The target was 4-carboxymuconolactone decarboxylase from Deinococcus, possibly one domain of it.

Target sequence: MSEQLERGKRKRAQVMGQEYVDRAFSGDPEAFGADYQRFLTEYAWGAAWGRGNLTDRERHMVTLGILAALGRERELEGHVRATRNTGVSARDLSDVLHQVAIYAGVPAGLSGFTIAKRVLEEQE

Starting antibody Fv, heavy chain (HC) and light chain (LC), each numbered sequentially: VH: EVQLQQSGPGLVKPSQTLSLTCAISGDSVDKTGRGWNWIRQSPSRGLEWLGRTFYRKYWINDYAVSVKSRITINPDTSKNQFSLQLNSVTPEDTAVYYCARRSREKTKNGTRRRMDVWGQGTMVTVSS VL: QAVVTQPASVSGSPGQSITISCTGTSSDVGEFKYVSWYQQHPGKAPKLIIYEVSKRASGISYRFSGSKSGNTASLTISGLQAEDEANYYCSSFFQKMSFGGGTKVTVL

Folding the sequences together gives this model.
């Protein structure tokens, strides 16, 4: 368990940036939601992202597609920002969002493009 | 006019931490639409971007893959400056180090993005 | 490996035009939206001459122009003068910044 958490912290920092780990763990460890951050870091980042078959780039493209398809706009925004760390190119992201348009509907793809464009341009 | 003034030691021993500071006049380190960059230059590597810090709702750091495990760039709003720390240096880190501002400015003809303000450069030698 | 590549040197006679290429190793169109060119004389910091592929920085002569086609950006210096002898670097930006290896321009 503690090894999975430490692996999760490392993976989360690699993908999202150290600032995400710092924010998640800098507060009161007994505050509401602190144990959810440990759970999230352990299981999402330590377990799922820690699997070896997909590269970080490939796994990130899957993640981006799911977030766009479900309309998770706040989460999509953060993950588009994180593409600078995982090697998902603008061309890769465009292909992911085209796939979303086919299997989750054109409006979901269009919303994903709007968010991705804004986020990428903010970093330029 | 915007100026960047660098400071820091020019000699660092191997395995130690290289620390440099870039002071800003005529602009603010926490201004939205600004990126605060460190670049180094050596004969073997040419110009090499190391990373940046910038403020967008919160502070974001963005580091080159080659140095990501060893680098920290910090803003200091009270002194209106930003710093470079590079841990565990080797002689291969010997270079001239530059700070530079990248600006995003809205104009009537669209938004313009350029890295037009550079510090004077600091030669840092890593040697026993 | 460099994201963008440049020739090591280019030479020309005074009054001629020369062109320096900057070629990406990726076909990512976003990368070539933010190509910049820097001039560097010995002992000096790099000086921005072209940004966003073709826009001249403040105070830069109309003799300097930039363009792109596909994954190749180009800097053209027309009316070559002795003071143009310097190293020229391209940079690209997509998420992270990369510099080319530099091109030494010699005025014959």
């Amino acid at each position: 368990m503690s090894e999975q958490l430490e692996r999760g912290k490392r993976k989360r920092a690699q993908v999202m940036g150290q600032e995400y780990v710092d924010r998640a763990f800098s507060g009161d460890p007994e505050a509401f939601g602190a144990d959810y951050q440990r759970f999230l870091t352990e299981y999402a980042w330590g377990a799922a992202w820690g699997r070896g078959n997909l590269t970080d780039r490939e796994r990130h493209m899957v993640t981006l597609g799911i977030l766009a398809a479900l309309g998770r706009e706040r989460e999509l925004e953060g993950h588009v920002r994180a593409t600078r760390n995982t090697g998902v190119s603008a061309r890769d992201l465009s292909d992911v969002l085209h796939q979303v348009a086919i299997y989750a509907g054109v409006p979901a793809g269009l919303s994903g493009f709007t968010i991705a464009k804004r986020v990428l341009e903010e970093q330029e | 006019e915007v100026q960047l003034q660098q400071s820091g030691p020019g000699l660092v021993k191997p395995s130690q931490t290289l620390s440099l500071t870039c002071a800003i006049s005529g602009d603010s380190v926490d201004k939205t639409g600004r990126g605060w960059n460190w670049i180094r230059q050596s004969p073997s590597r040419g110009l090499e971007w190391l990373g940046r810090t910038f403020y967008r709702k919160y502070w974001i750091n963005d580091y080159a893959v080659s140095v990501k495990s060893r680098i920290t760039i910090n803003p200091d709003t009270s002194k209106n400056q930003f710093s470079l720390q590079l841990n565990s240096v080797t002689p291969e880190d010997t270079a001239v180090y530059y700070c530079a501002r990248r600006s995003r400015e809205k104009t009537k003809n669209g938004t313009r993005r350029r890295m037009d303000v550079w510090g004077q450069g600091t030669m840092v030698t890593v040697s026993s | 490996q460099a994201v963008v590549t440049q020739p090591a040197s280019v030479s020309g006679s005074p009054g001629q035009s020369i062109t320096i290429s900057c070629t990406g190793t990726s076909s990512d169109v976003g990368e070539f939206k933010y190509v910049s060119w820097y001039q560097q004389h010995p002992g000096k910091a790099p000086k921005l001459i072209i940004y966003e592929v073709s826009k001249r920085a403040s105070g830069i002569s109309y003799r300097f122009s930039g363009s792109k086609s596909g994954n190749t950006a180009s800097l053209t210096i027309s009316g070559l003068q002795a003071e143009d002898e310097a190293n020229y670097y391209c940079s690209s930006f997509f998420q992270k910044m990369s510099f080319g290896g530099g091109t030494k321009v010699t005025v014959l």

No laboratory measurement was made: the structures were computed, and each effect was called from a structure prediction model's own score for the interface.

### HC N61D

The HC N61D mutant was predicted to bind about as well as the template, so the template was kept. Residue 61 is in CDR-H2, where the backbone of Asn61 hydrogen-bonded to target Arg84. Asp61 kept that bond, but its negative charge lay close to target Glu19. Elsewhere, the salt bridge between HC Asp62 and Arg84 was lost, while LC Ser27 and Asp28 gained contacts with Arg91. These gains and losses may have roughly cancelled.

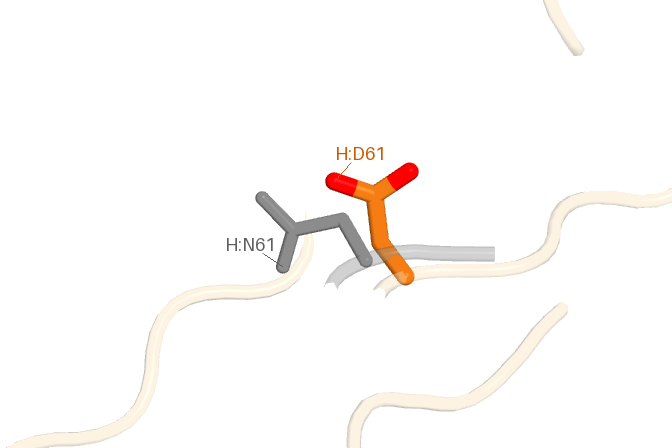
HC N61D, with the old side chain in gray and the new one in orange; no target residue, which would be blue, is close enough to be drawn. Dashes in these pictures mark polar contacts in a single prediction; the description keeps to bonds found in a majority of the models.

### HC R113T / LC Q95Y

The double mutant HC R113T / LC Q95Y was far inferior to the template by the score, and the template stayed. In CDR-H3, Arg113 had packed against target Glu124; in CDR-L3, Gln95 had hydrogen-bonded to Thr83 and lain against Arg84. The model placed neither replacement reliably. Threonine is shorter than arginine and uncharged, so a weaker attraction to Glu124 may have contributed, but the two substitutions were not separated.

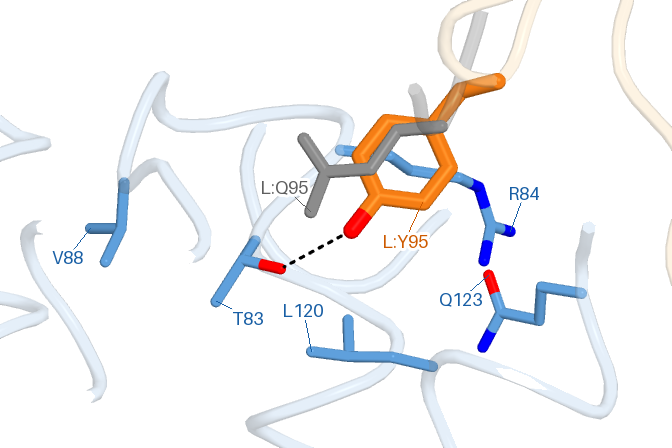
LC Q95Y, with target Thr83, Arg84, Val88, Leu120 and Gln123.

### HC I60V / LC D28K

HC I60V / LC D28K underperformed the template in silico and was not carried forward. Ile60, in CDR-H2, had made only marginal contact with target Glu19, Arg81 and Arg84. Asp28, in CDR-L1, had been similarly marginal against Ser89 and Arg91. Neither new side chain was positioned with confidence. Lys28 would have brought a positive charge towards Arg91, a plausible source of repulsion, though the share of each substitution is unknown.

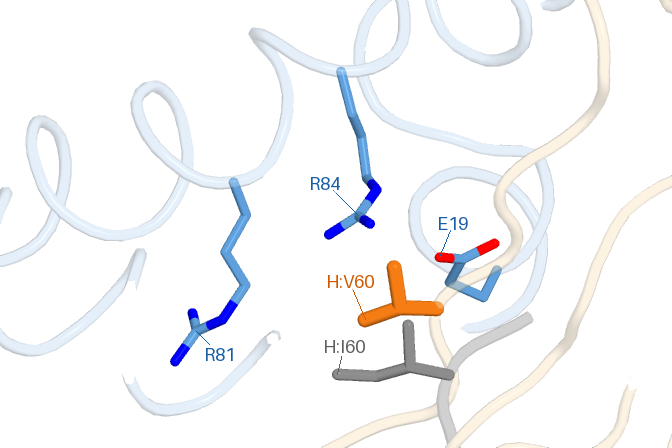
HC I60V, with target Glu19, Arg81 and Arg84.

### LC Y34K / LC F94A

For LC Y34K / F94A the predicted effect was negative, and the template was retained. Tyr34, in CDR-L1, had hydrogen-bonded to target Glu124 and packed against it; Phe94, in CDR-L3, had covered Ser89 and Ala90. The poses of Lys34 and Ala94 were uncertain. Both substitutions removed an aromatic ring, and the lost contact surface may have outweighed any attraction between Lys34 and Glu124.

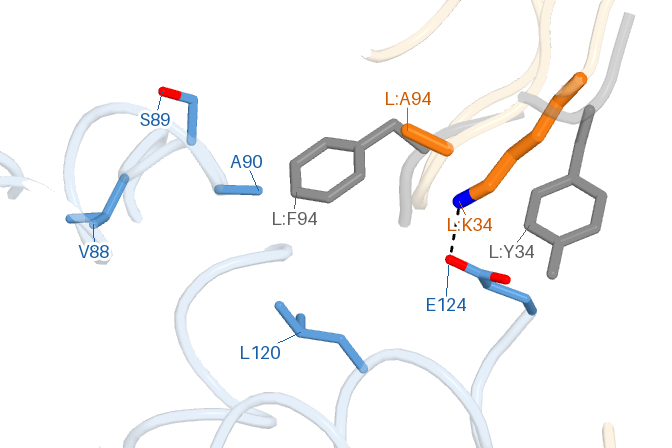
LC Y34K and F94A, with target Val88, Ser89, Ala90, Leu120 and Glu124.

### HC I60R / HC T111G / LC K96Q

The triple mutant HC I60R / T111G / LC K96Q was predicted to bind far worse than the template, which remained in place. Ile60 had sat at the edge of Glu19, Arg81 and Arg84, and LC Lys96, in CDR-L3, had just reached Arg84. HC Thr111, in CDR-H3, had no steady contact with the target. None of the three new residues was modelled confidently. Arg60 would have placed a positive charge near two target arginines, which may have hurt despite the nearby Glu19, but no single substitution can be blamed.

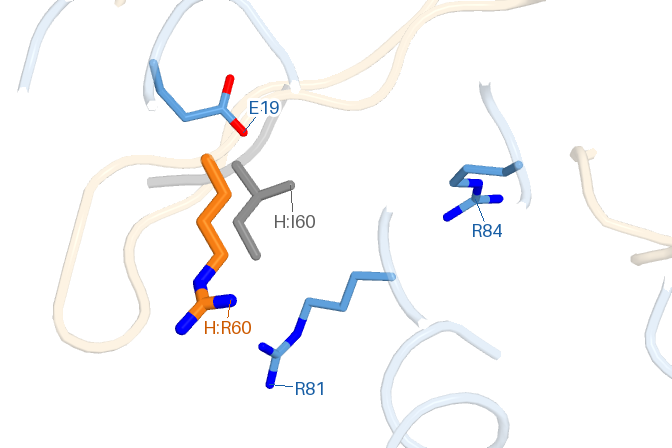
HC I60R, with target Glu19, Arg81 and Arg84.

### LC K96R

LC K96R scored level with the template and was not adopted. Lys96 had made only slight contact with target Arg84. Arg96 did more: its side chain hydrogen-bonded to the backbone of Arg84 and to Asn85, and it packed against Arg84. HC Tyr58 also gained packing on Tyr20, while LC Phe94 lost its contact with Ser89. The new arginine sat close to the like charge of Arg84, which may have offset the added bonds.

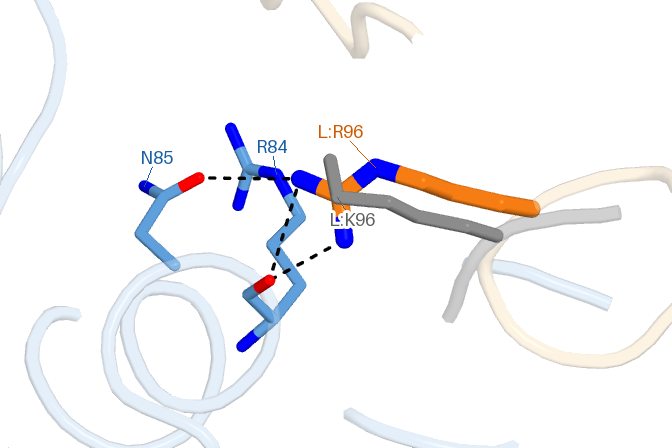
LC K96R, with target Arg84 and Asn85.

### LC V29Y / LC Y34F

LC V29Y / Y34F outperformed the template in silico, and both substitutions were carried forward in a new template. In CDR-L1, Val29 had only skimmed target Arg91, whereas Tyr29 packed against Ala90. Phe34 gave up the hydrogen bond of Tyr34 to Glu124 but kept the packing. LC Asp28 now lay against Ala90 and hydrogen-bonded to the backbone of Arg91, and HC Tyr58 reached Tyr20, although LC Phe94 lost Ser89. The larger aromatic surface at position 29 is a likely contributor, but the pair was not tested apart.

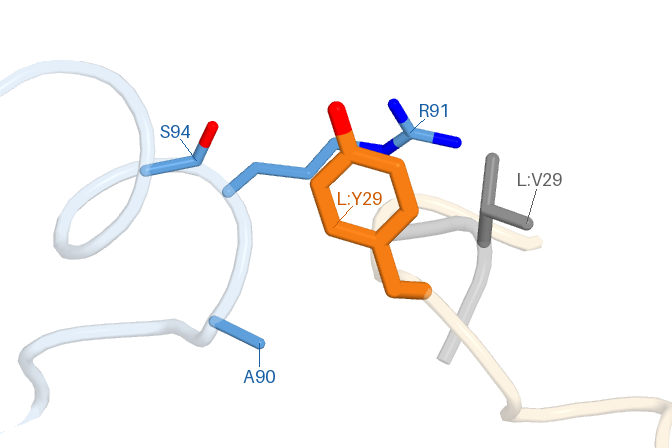
LC V29Y, with target Ala90, Arg91 and Ser94.

### HC K57R / HC Y58R / LC F34L

The mutant HC K57R / Y58R / LC F34L was inferior by the score, so the template did not change. In CDR-H2, Arg57 preserved the salt bridge of Lys57 with target Glu77. Tyr58 had packed against Glu19, Tyr20 and Arg23; Arg58 kept a hydrogen bond to Tyr20 but lost that packing and lay near Arg23 and Arg81. Leu34 still packed against Glu124, and LC Phe93 and Lys96 gained contacts with Gln123 and Arg84. Swapping an aromatic ring for a positive charge beside target arginines may explain part of the decline.

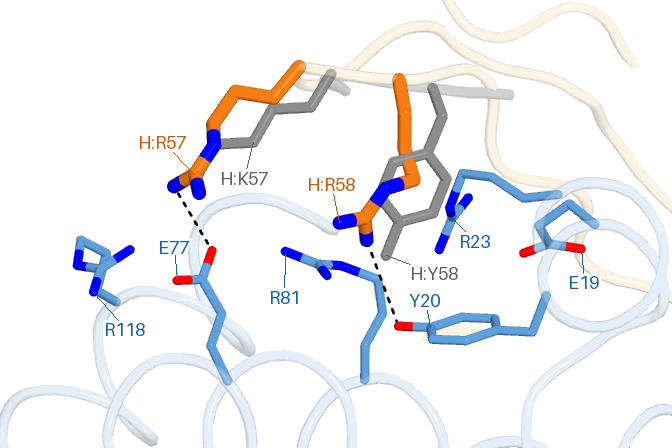
HC K57R and Y58R, with target Glu19, Tyr20, Arg23, Glu77, Arg81 and Arg118.

### HC I60L

HC I60L was predicted to bind better than the template and became the new one. As a single substitution, it can be credited with the change. Ile60 had made only fringe contacts with Glu19, Arg81 and Arg84, while Leu60 packed against Arg84. Nearby, HC Lys57 gained a backbone hydrogen bond to Arg23 and packing on Arg81, but lost its salt bridge with Glu77; HC Tyr58 lost its hydrogen bond to Tyr20. Leucine's differently branched nonpolar side chain apparently suited the surface beside Arg84 better.

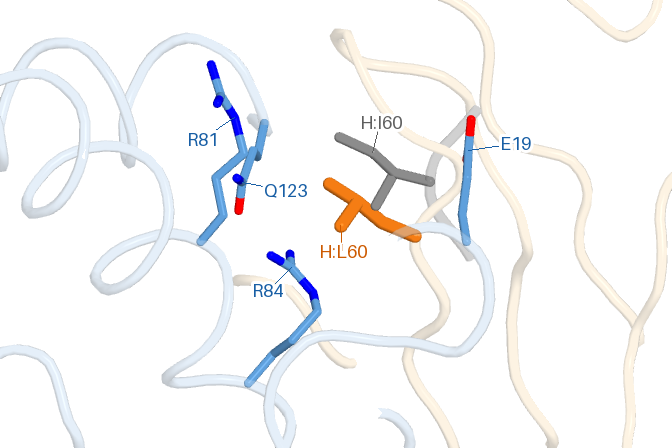
HC I60L, with target Glu19, Arg81, Arg84 and Gln123.

### HC N61T

The predicted effect of HC N61T was negative, and the template was kept. At the site itself little changed: Asn61 and Thr61 both made only slight contact with target Arg84. The visible losses were elsewhere, where HC Lys57 no longer packed against Arg81, nor LC Tyr29 against Arg91. Why a substitution at position 61 should disturb them is not clear from the contacts.

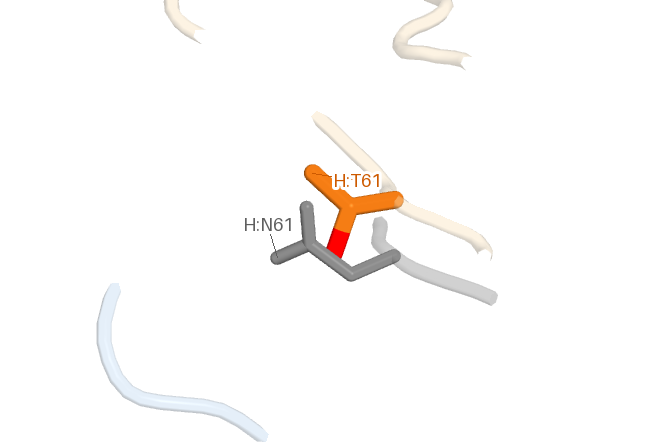
HC N61T; no target residue is close enough to be drawn.

### LC K33Y / LC F34R / LC F93N

LC K33Y / F34R / F93N underperformed the template by a wide margin and was dropped. All three original residues had met target Glu124: Lys33 through a salt bridge, Phe34 and Phe93 through packing. None of the replacements had a dependable modelled position. Losing the positive charge at 33 and the aromatic rings at 34 and 93 probably weakened this patch, and the new charge of Arg34 evidently did not compensate.

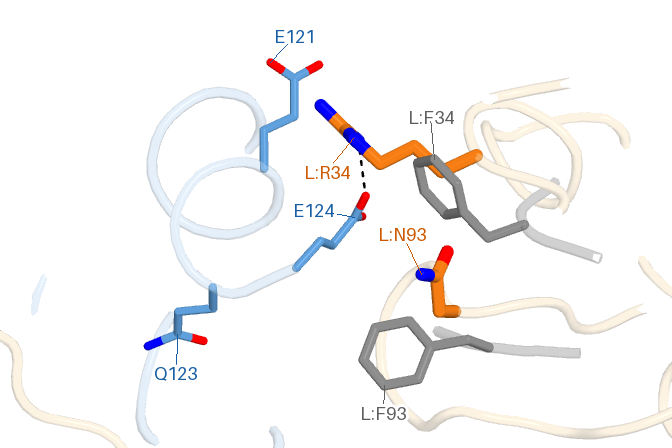
LC F34R and F93N, with target Glu121, Gln123 and Glu124.

### HC L60F / HC R102H / LC D28G

The triple mutant HC L60F / R102H / LC D28G was far worse than the template by the score, and the template stood. Leu60 had packed against target Arg84, and the side chain of HC Arg102, in CDR-H3, had hydrogen-bonded to the backbone of Glu124. LC Asp28 had packed against Ser89 and Ala90 and hydrogen-bonded to the backbone of Ala90 and Arg91. The new residues were not placed with confidence. Glycine has no side chain to replace the bonds of Asp28, one likely loss among three untested separately.

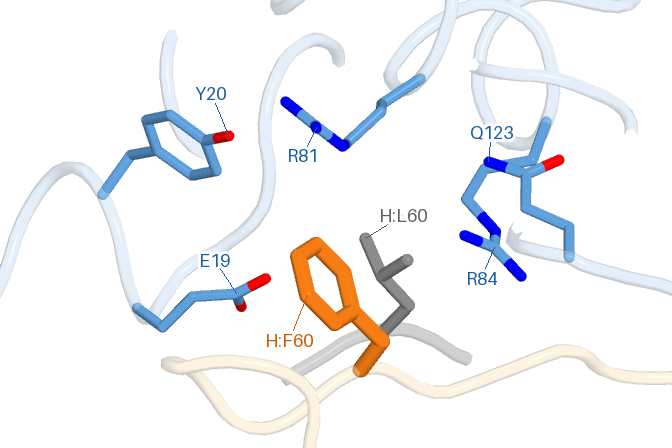
HC L60F, with target Glu19, Tyr20, Arg81, Arg84 and Gln123.

### HC R104G / LC Y29I

HC R104G / LC Y29I was predicted to bind far worse, leaving the template as it was. Arg104, in CDR-H3, had only touched the edges of Glu121 and Glu122; Gly104 made no steady contact. Tyr29 had packed against Ala90, Arg91 and Ser94, of which Ile29 kept only Arg91. HC Lys57 also lost its contacts with Arg23 and Arg81, and HC Tyr58 its packing on Tyr20. The smaller, non-aromatic Ile29 probably covered less of the target, but the contribution of R104G remains open.

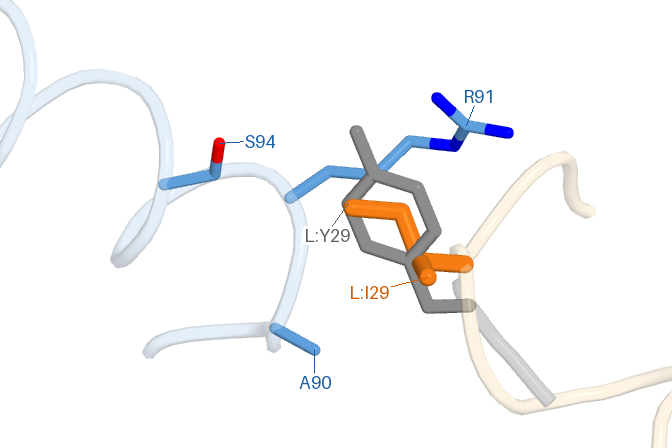
LC Y29I, with target Ala90, Arg91 and Ser94.

### HC G33T / HC N109D / LC Q95R

HC G33T / N109D / LC Q95R was superior by the score, and all three substitutions entered a new template. HC residues 33, in CDR-H1, and 109, in CDR-H3, had no steady target contact before or after. LC Gln95 had come only marginally near Arg84, Leu120 and Gln123. Arg95 hydrogen-bonded to Thr83 and to the backbone of Val88, and packed against Thr83 and Arg84. LC Ser26 also gained a hydrogen bond to Arg91. The longer, polar Arg95 is the most visible candidate for the gain, despite its like charge near Arg84, but it was not isolated.

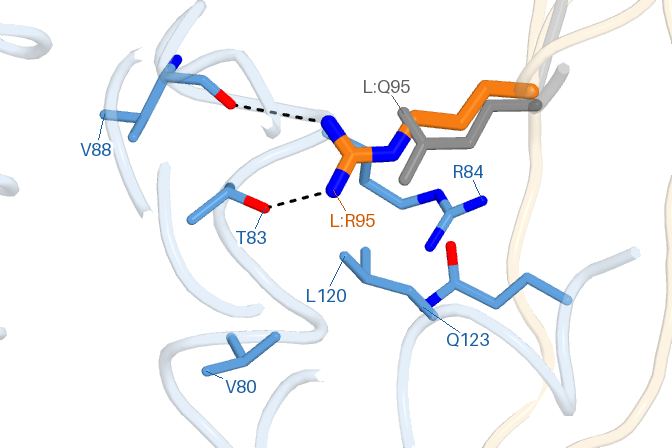
LC Q95R, with target Val80, Thr83, Arg84, Val88, Leu120 and Gln123.

### HC K57E / HC R102K / LC Y29R

For HC K57E / R102K / LC Y29R the predicted effect was strongly negative, and the template was unchanged. Lys57 had formed a salt bridge with target Glu77; Glu57 instead paired with Arg74 and Arg81 but lay near the like charge of Glu77. Lys102 lost the side-chain hydrogen bond of Arg102 to the backbone of Glu124. Arg29 gave up the packing of Tyr29 on Ala90 and only brushed Arg91, where like charges may have repelled. HC Phe54 and Tyr58 and LC Ser26 each lost a contact too, so the cause cannot be narrowed further.

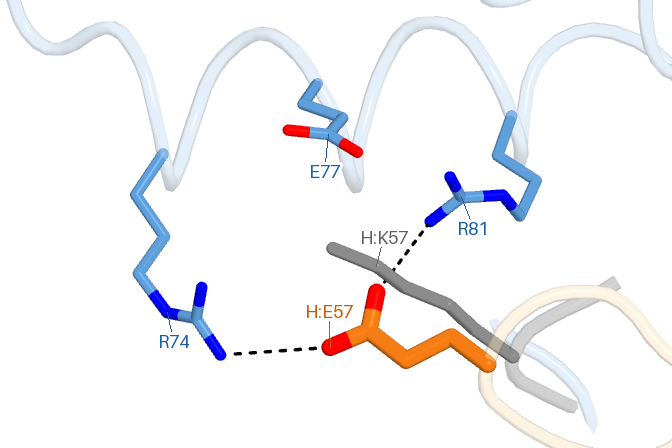
HC K57E, with target Arg74, Glu77 and Arg81.

### HC F54Y / HC R104P

HC F54Y / R104P was predicted to bind worse than the template and was not carried forward. Phe54, in CDR-H2, had packed against target Arg84 and Gln123, while Tyr54 made only slight contact with them. Pro104 lost the marginal contact of Arg104 with Glu121 and Glu122. HC Lys57 also lost its packing on Arg81, and HC Arg113 its salt bridge with Glu124. Proline carries no positive charge to attract the two glutamates, which may have mattered, but the pair was not separated.

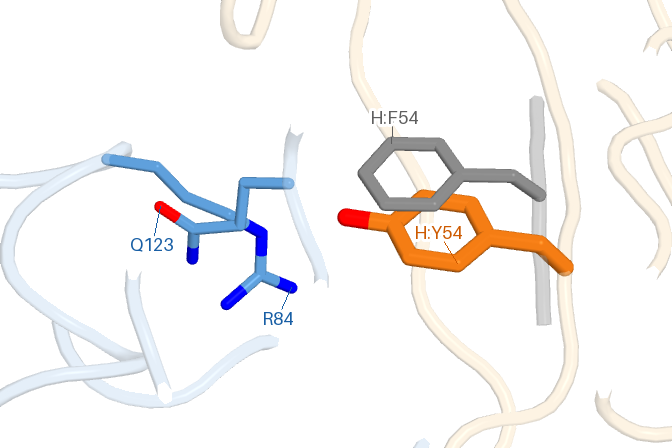
HC F54Y, with target Arg84 and Gln123.

### The overall best design

The best design overall was the template formed with HC G33T / N109D / LC Q95R, which also carried HC I60L and LC V29Y / Y34F. It was predicted to bind far better than the starting design, with moderate confidence in its modelled interface.

Final sequence: VH: EVQLQQSGPGLVKPSQTLSLTCAISGDSVDKTTRGWNWIRQSPSRGLEWLGRTFYRKYWLNDYAVSVKSRITINPDTSKNQFSLQLNSVTPEDTAVYYCARRSREKTKDGTRRRMDVWGQGTMVTVSS VL: QAVVTQPASVSGSPGQSITISCTGTSSDYGEFKFVSWYQQHPGKAPKLIIYEVSKRASGISYRFSGSKSGNTASLTISGLQAEDEANYYCSSFFRKMSFGGGTKVTVL

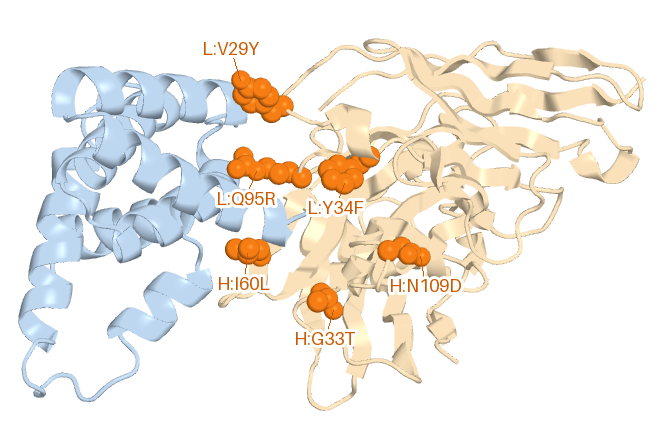
The whole final complex, with the target in pale blue, the binder in pale orange and the side chains that differ from the start as orange spheres.

### What this target wants from a binder

The predictions favored a binder that meets a surface rich in both arginine and glutamate with well-matched neighbors. On the heavy chain, position 60 called for leucine, the best-supported lesson because it was tested alone; isoleucine was inferior, and valine, arginine and phenylalanine appeared only in losing combinations. Position 61 tolerated aspartate but not threonine. Phe54 and Tyr58 supplied aromatic packing, and Lys57 paired with target Glu77.

Around target Glu124, the predictions favored positive charge from LC Lys33 and HC Arg113, a hydrogen bond from HC Arg102, and aromatic packing from LC Phe34 and Phe93. Around Ala90 and Arg91, they favored LC Tyr29, LC Asp28 and LC Phe94. LC Arg95 suited the stretch from Thr83 to Val88, and LC position 96 accepted lysine or arginine equally.

The patterns to avoid were new positive charge beside target arginines without compensating bonds, as at HC 58 or LC 28, and the loss of aromatic rings at LC 29, 34, 93 and 94. Most of these warnings come from combined substitutions, so they are leads to test one at a time rather than settled rules.